# Designing a nanobody against 5'-nucleotidase

The target is a 5'-nucleotidase from Myxococcota.

Target sequence: MADTVKRSELVALVDMDGTLCDYQGAMLRDLERLRSPGEPALTSDFEDSPWMRARQELIRGQPGWWARLERRQQGFDVLEELRALEFELHVLTKGPANSTNAWAEKLQWCQAHVPDARVTVTMDKGLVYGKVLVDDWPEYIHRWLTWRPRGLVIVPAQPWNAGFSHPNALRYDGTNLAEVRARLRAVRDAALAANVG

Starting nanobody, numbered sequentially along the chain: QVQLVETGGGLVQPGGSLKLSCAASGSISSIGLVGWYRQAPGKQRELVATMVLDRPINSEDSVKGRFTISRDNAKNTVYLQMNSLKPEDTAVYYCNANRKGPGPYSYWGQGTQVTVSS

Co-folded model of the target and the binder:
Amino acid sequence: MADTVKRSELVALVDMDGTLCDYQGAMLRDLERLRSPGEPALTSDFEDSPWMRARQELIRGQPGWWARLERRQQGFDVLEELRALEFELHVLTKGPANSTNAWAEKLQWCQAHVPDARVTVTMDKGLVYGKVLVDDWPEYIHRWLTWRPRGLVIVPAQPWNAGFSHPNALRYDGTNLAEVRARLRAVRDAALAANVG
Amino acid sequence: QVQLVETGGGLVQPGGSLKLSCAASGSISSIGLVGWYRQAPGKQRELVATMVLDRPINSEDSVKGRFTISRDNAKNTVYLQMNSLKPEDTAVYYCNANRKGPGPYSYWGQGTQVTVSS
């Protein structure tokens, strides 16, 4: 009775793109394959242009592209800690509105790689309840913490979040998994204590 | 495409103030993390202050209480107010804007020189 009630209250929300799957690595590799011999080699800072955006749209529109994305280990490190602590897992994602194939294939990906999670699609992550959020994008993190000021966020390290910090956010860079585990355990223990009385 | 241009640097005496501006040549409404970094001669570029949307979120300990980041979305501009300047604040200051990748996820200005000496 008590364990069932406490576990159902331990919701963890986990982002897909850039957190659980390596969207950015797959896109960079496929953009490099489309590069003409006369174009400069791509770097992570490649020029943002209408033709580069068009190539990105072509790449992610290929059947199977989203479903074939590889896992991102830092996201799965955190996911495994959440599983071990018996959090109820939800993949919380926003998607490109102009790619209906992407939505179906992202669901396929989640079924294959995170079959124990529910998938929630929203345009505002702040409206979705959870004790923990795992997300790499500072704007989404900030919006969620605005509505959940005492929530915990685990931030898988990415170049675009190196300058981000918040008292209730812990950046995970692959070297501090023990710290992540300790913070997640504290959330679980606090939730269990509140429910028992 | 977003281009960033910094202005407002210069020579100032210790204890003085400067206000740096970073004008963006496109809408920055889709850019959630902006900041100022600095690089002194022979050193690595280091974070000075960052903000998400309209909230300052991070600053280097040595500048806390002296430097304030802000933005004006109507003008597509990010600011750094620098007070109580010290010689160790001498550096090239860079504006930075970030969006989620893939591809161009970080935009940098050309930098503006700040020199603090008597």

Every structure and binding effect described here is predicted by computation, not measured.

## CDR3 and its CDR2 partners

What happens when the nanobody takes Asn98Gln and Pro102Tyr together? Asn98 rests on the target's Trp160, and Pro102 on its Tyr23, Gln24 and Met27. The pair is expected to reduce affinity. The pose shifts, leaving Gln98 only grazing the target while Tyr102 meets its Tyr23, Arg60 and Trp66. The bulkier ring may force the move, but neither replacement is tested alone.

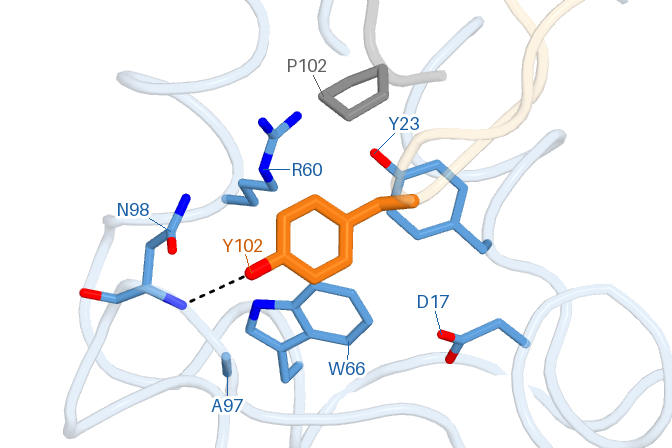
Pro102Tyr near the target's Tyr23, Arg60 and Trp66, with the old side chain gray, the new one orange and target residues blue. Here and below, any dashes link polar atoms that lie close in one sampled model; a bond that most other predictions lack is treated as absent in the text.

What does Pro104Val do, where proline lies against the target's Phe46 and Asp48? Expected affinity is about the same, so the starting design remains the incumbent, the best so far. In a shifted pose, valine touches the target's Trp137 and Trp160, and its backbone hydrogen-bonds to Gln24. Bonds to the backbone of target Gly163 and Asp17 disappear, perhaps offsetting these gains.

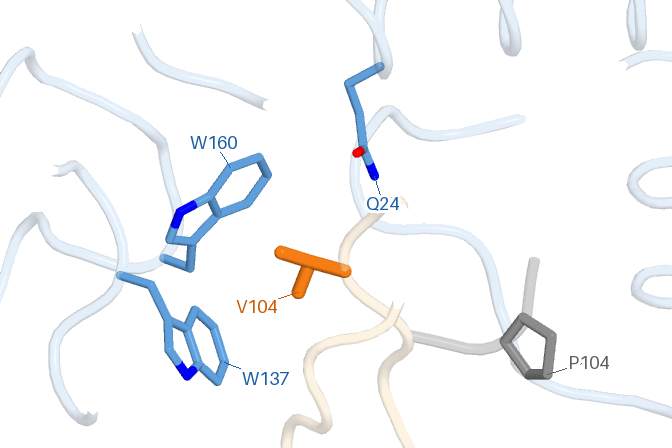
Pro104Val with the target's Gln24, Trp137 and Trp160.

How do Thr50Asp and Arg99Val fare? Thr50 hydrogen-bonds to the backbone of the target's Gly163, while Arg99 just brushes its Asp48, Trp137 and Trp160. This variant is expected to reduce affinity sharply. No reliable pose emerges, so contacts cannot explain the result. Adding a negative charge and removing a positive one may suit this largely acidic site poorly.

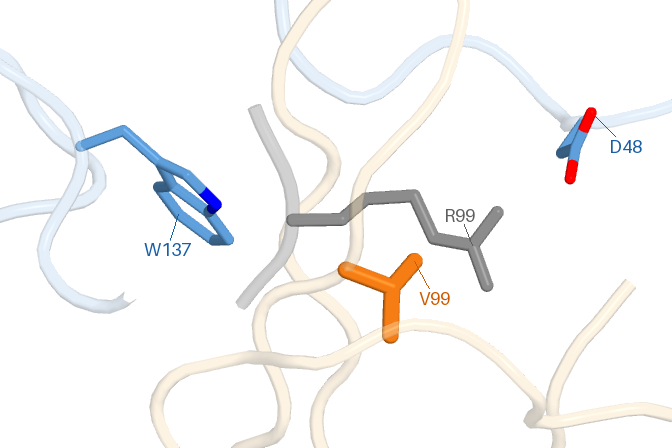
Arg99Val laid onto the earlier pose, beside the target's Asp48 and Trp137.

What about Arg55Tyr with Gly101Asp? Arg55 leans on the target's His142, and the Gly101 backbone hydrogen-bonds to its Gln24. Together they are expected to enhance affinity, and the variant becomes the incumbent. The pose shifts: Tyr55 keeps the His142 contact, Asp101 forms a salt bridge with the target's Arg53, and the nanobody's Leu33 and Asn98 reach target Trp137. Both the charge pairing and the new seating could help.

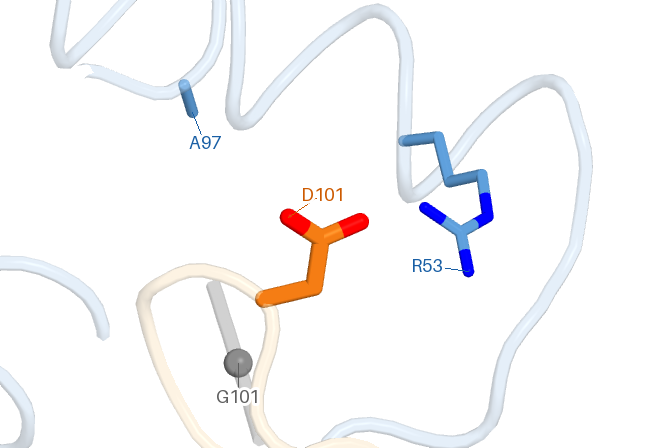
Gly101Asp with the target's Arg53 and Ala97.

## The end of CDR3 and the acidic loop

Does Ser106Lys alter binding? Ser106 touches the target's Asp45 and pairs backbone to backbone with its Asp45 and Asp48. A reduction in affinity is expected. Lysine still touches Asp45, and the backbone now pairs with Phe46 and Asp48, but no salt bridge forms. Nearby acids apparently do not guarantee that a long, charged side chain finds a partner.

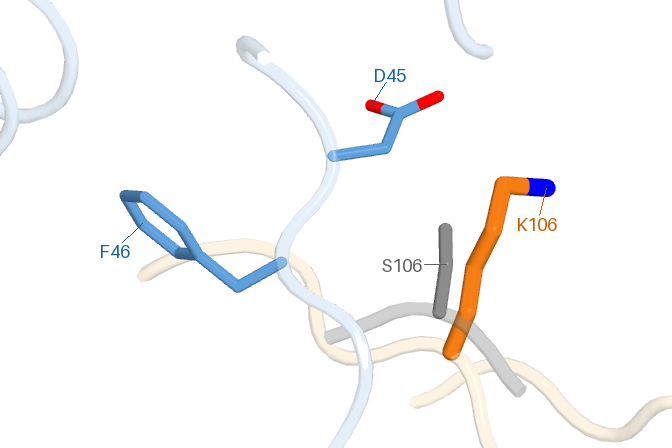
Ser106Lys beside the target's Asp45 and Phe46.

Next door, Tyr107 lies against the target's Asp48 and hydrogen-bonds to it; what follows from Tyr107Leu? This replacement is expected to enhance affinity and is carried forward. Leucine keeps the packing without the hydrogen bond. The nanobody's Arg99 now makes a salt bridge with Asp48, and its Tyr105 reaches the target's Met52. Removing the tyrosine plausibly frees the aspartate for a charged partner.

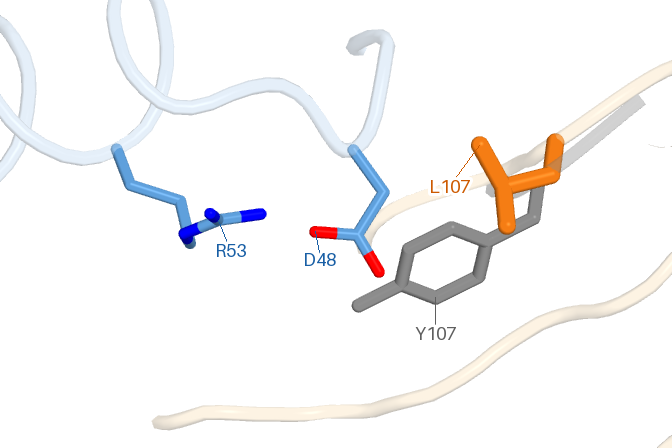
Tyr107Leu with the target's Asp48 and Arg53.

How does Pro104Val behave in this incumbent, where proline sits against the target's Gln24, Trp137 and Trp160? It is expected to leave affinity essentially unchanged, and proline stays. Valine retains both tryptophans and bonds to Gln24 through its backbone. Either compact, nonpolar side chain seems to fit this aromatic surface.

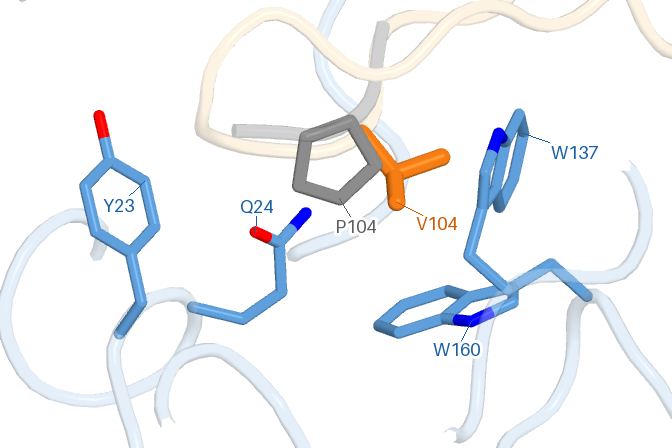
Pro104Val among the target's Tyr23, Gln24, Trp137 and Trp160.

## Nonpolar and aromatic patches

What comes of combining Leu33Gly with Val52Thr? Leu33 covers the target's Trp137 and Pro138, and Val52 its Pro138, His142 and Phe164. Here affinity is expected to fall steeply. Glycine makes no lasting contact, and threonine keeps Pro138 and His142 but loses Phe164. Both replacements remove nonpolar surface from a ring-rich patch, a likely cost that cannot be divided between them.

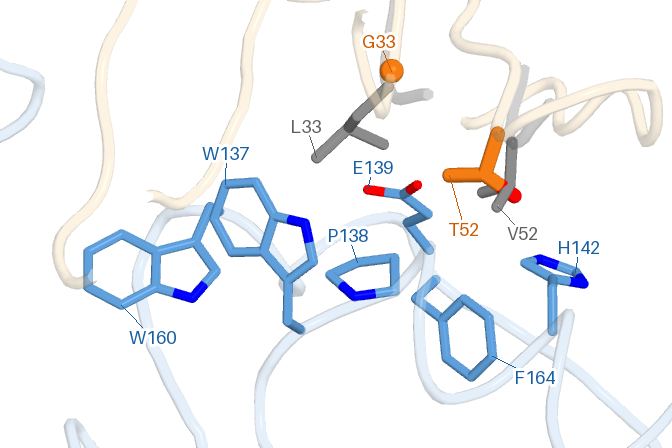
Val52Thr and Leu33Gly near the target's Trp137, Pro138, His142 and Phe164.

Where do Ile57Val and Tyr105Ser lead? Ile57 touches the target's Phe164, while Tyr105 spreads across its Asp48, Met52, Arg53 and Gln56, hydrogen-bonding to the last. The combination is expected to reduce affinity. Val57 keeps Phe164 and adds Ser165, but Ser105 reaches only Asp48, with which it forms a hydrogen bond. Losing the ring's broad contact with the target helix is a plausible cause, though it is not isolated.

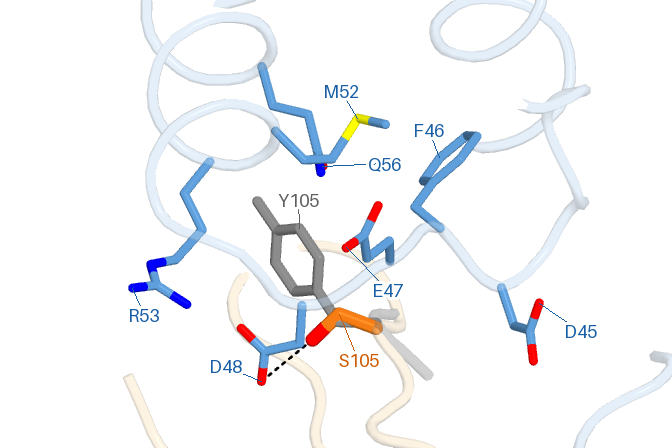
Tyr105Ser with the target's Asp48, Met52, Arg53 and Gln56.

And what of Pro104Glu, at the position facing the target's Gln24, Trp137 and Trp160? The expected effect is a large reduction in affinity. The model finds no dependable pose. Since valine is tolerated here, losing the proline ring is unlikely to be the cause. More probably, a longer, charged side chain is ill suited to lying against tryptophans.

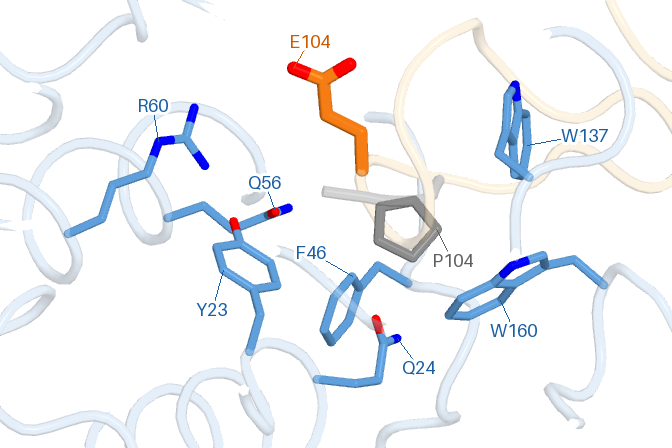
Pro104Glu with the target's Gln24, Trp137 and Trp160.

How does the interface respond to Val52Pro and Asn98Lys? Val52 contacts the target's Pro138, His142 and Phe164, and Asn98 its Trp137. Affinity is expected to rise, making this variant the incumbent. Pro52 holds Pro138 and Phe164, while Lys98 lies along the target's Trp137 and Trp160 and forms a salt bridge with its Asp45. The nanobody's Asp54 also gains a hydrogen bond to His142, and Tyr55 reaches target His166. Lysine's nonpolar stem and charged tip seem well matched, although proline may share the credit.

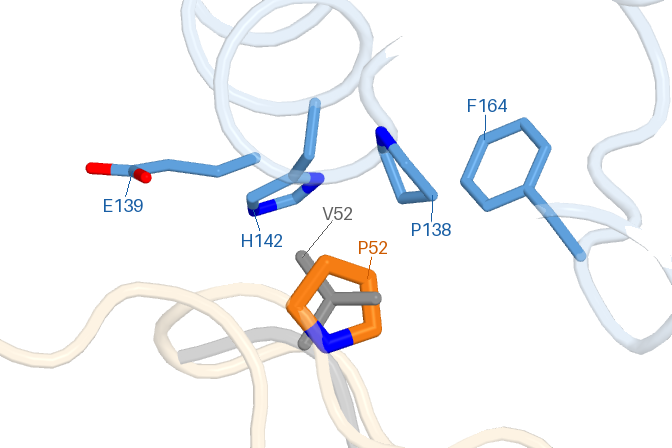
Val52Pro near the target's Pro138, His142 and Phe164.

## CDR2 and the target's histidines

What results from Ile57Val together with Ser106Gly? Ile57 rests on the target's Phe164; Ser106 hydrogen-bonds to its Asp45 and pairs with the backbone of Phe46 and Asp48. A steep loss of affinity is expected. Gly106 preserves the backbone pairing but loses the Asp45 bond. Val57 has no steady contact, and the nanobody's Leu53 leaves target Glu139 and His142. Shorter side chains may loosen both loops at once.

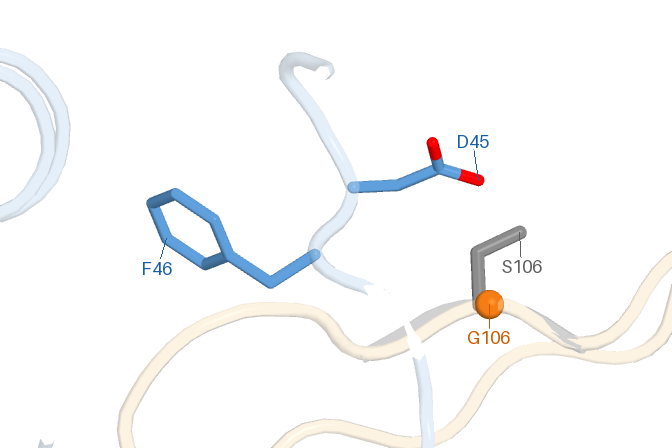
Ser106Gly beside the target's Asp45 and Phe46.

Tyr55 lies against the target's His142 and His166, so what does Tyr55Asn change? It is expected to reduce affinity. Asparagine touches and hydrogen-bonds to His142, but His166 is lost, as is the bond from the nanobody's Asp54 to His142. A large ring spanning both histidines appears to be worth more than the new polar contact.

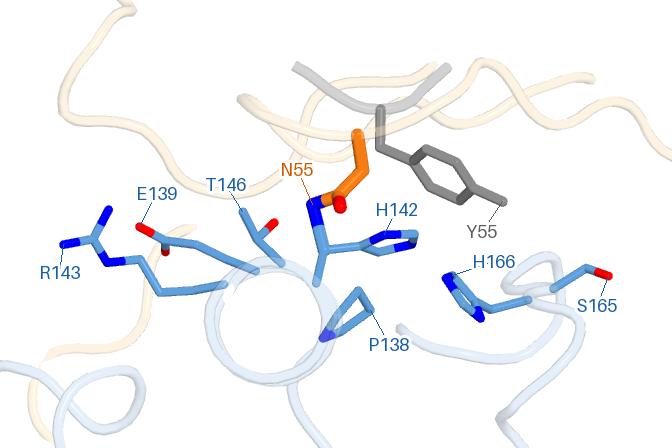
Tyr55Asn with the target's His142 and His166.

## CDR1 and the tryptophan surface

Gly32 only skims the target's Glu139; what is the effect of Gly32Tyr? This single replacement is expected to reduce affinity greatly. Tyrosine lands on the target's Pro138, but the nanobody's Leu33 loses Trp137 and Pro138, and its Pro52 also loses Pro138. The ring seems to displace neighbors that already fit well.

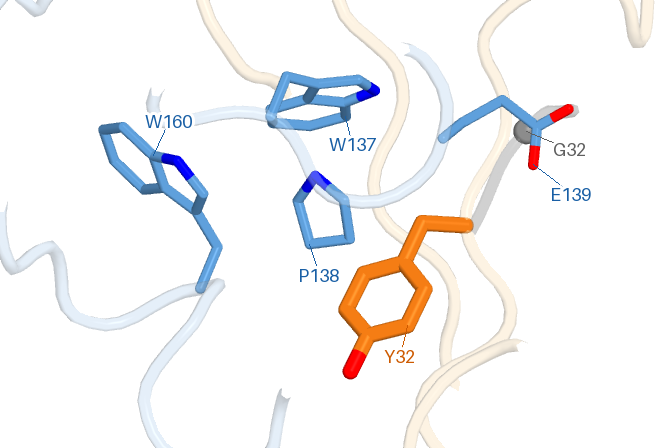
Gly32Tyr near the target's Trp137, Pro138 and Glu139.

How does Gly32Asp fare alongside Arg99Trp? Gly32 again barely meets the target's Glu139, and Arg99 forms a salt bridge with its Asp48 while sitting near the like-charged Arg53. The variant is expected to have much lower affinity. Asp32 hydrogen-bonds to target Trp137 but lies against Glu139, another acid. Trp99 touches Asp48 without pairing charges. Repulsion at one position and the lost salt bridge at the other could each contribute.

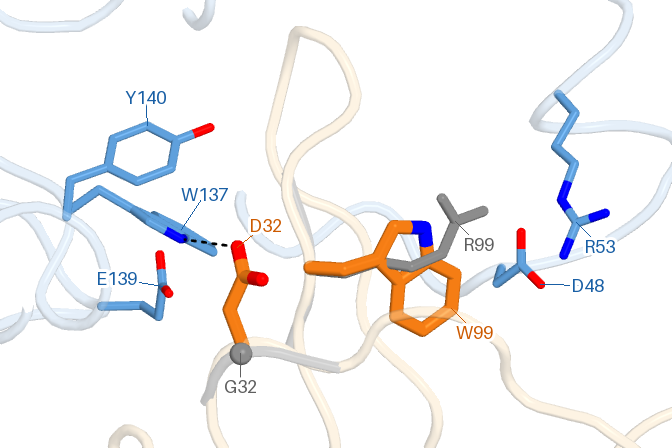
Arg99Trp and Gly32Asp with the target's Asp48, Arg53, Trp137 and Glu139.

What do Tyr55His and Lys98Trp bring? Tyr55 spans the target's His142 and His166, while Lys98 pairs with its Asp45 and lies along Trp137 and Trp160. They are expected to reduce affinity substantially. His55 keeps only His166. Trp98 touches the target's Asp45, Trp137, Pro159 and Trp160, but the salt bridge is gone and the nanobody's Leu33 loses Trp137. The added packing apparently cannot repay the combined losses.

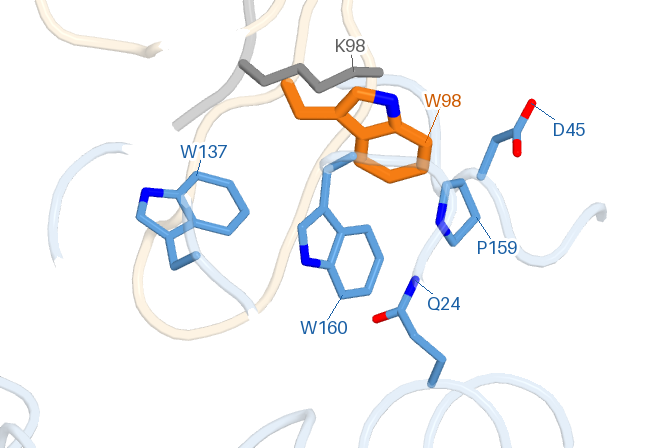
Lys98Trp among the target's Asp45, Trp137, Pro159 and Trp160.

## What the target asks of a binder

The best design overall carries Val52Pro, Arg55Tyr, Asn98Lys, Gly101Asp and Tyr107Leu. It has a confidently modelled interface and is expected to bind far more strongly than the starting nanobody.

Final sequence: QVQLVETGGGLVQPGGSLKLSCAASGSISSIGLVGWYRQAPGKQRELVATMPLDYPINSEDSVKGRFTISRDNAKNTVYLQMNSLKPEDTAVYYCNAKRKDPGPYSLWGQGTQVTVSS

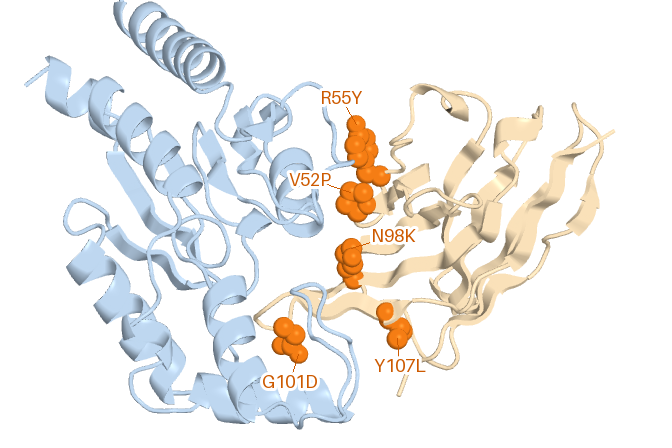
The final complex, with the target pale blue, the nanobody pale orange and side chains that differ from the start as orange spheres.

The predictions favor positive charges placed where they can pair with the target's acids. In CDR3, Lys98 meets Asp45, Arg99 meets Asp48, and Lys100, which is never varied, meets Asp15. Around them, the nanobody does best with serine at 106, leucine rather than tyrosine at 107, a broad ring at 105 against the target helix, and proline or valine at 104 against the tryptophans. Asp101 is retained, though its salt bridge is not among the final contacts.

In CDR1 and CDR2, the predictions favor nonpolar side chains at 33, 52 and 57, covering the target's Trp137, Pro138 and Phe164. Tyrosine at 55 spans its His142 and His166, and glycine at 32 appears to leave its neighbors room.

They disfavor tyrosine at 32, glutamate at 104, lysine at 106 and asparagine at 55. With less certainty, because the replacements come in pairs, they also argue against trimming the nonpolar contacts or trading the paired charges at 98 and 99 for bulk.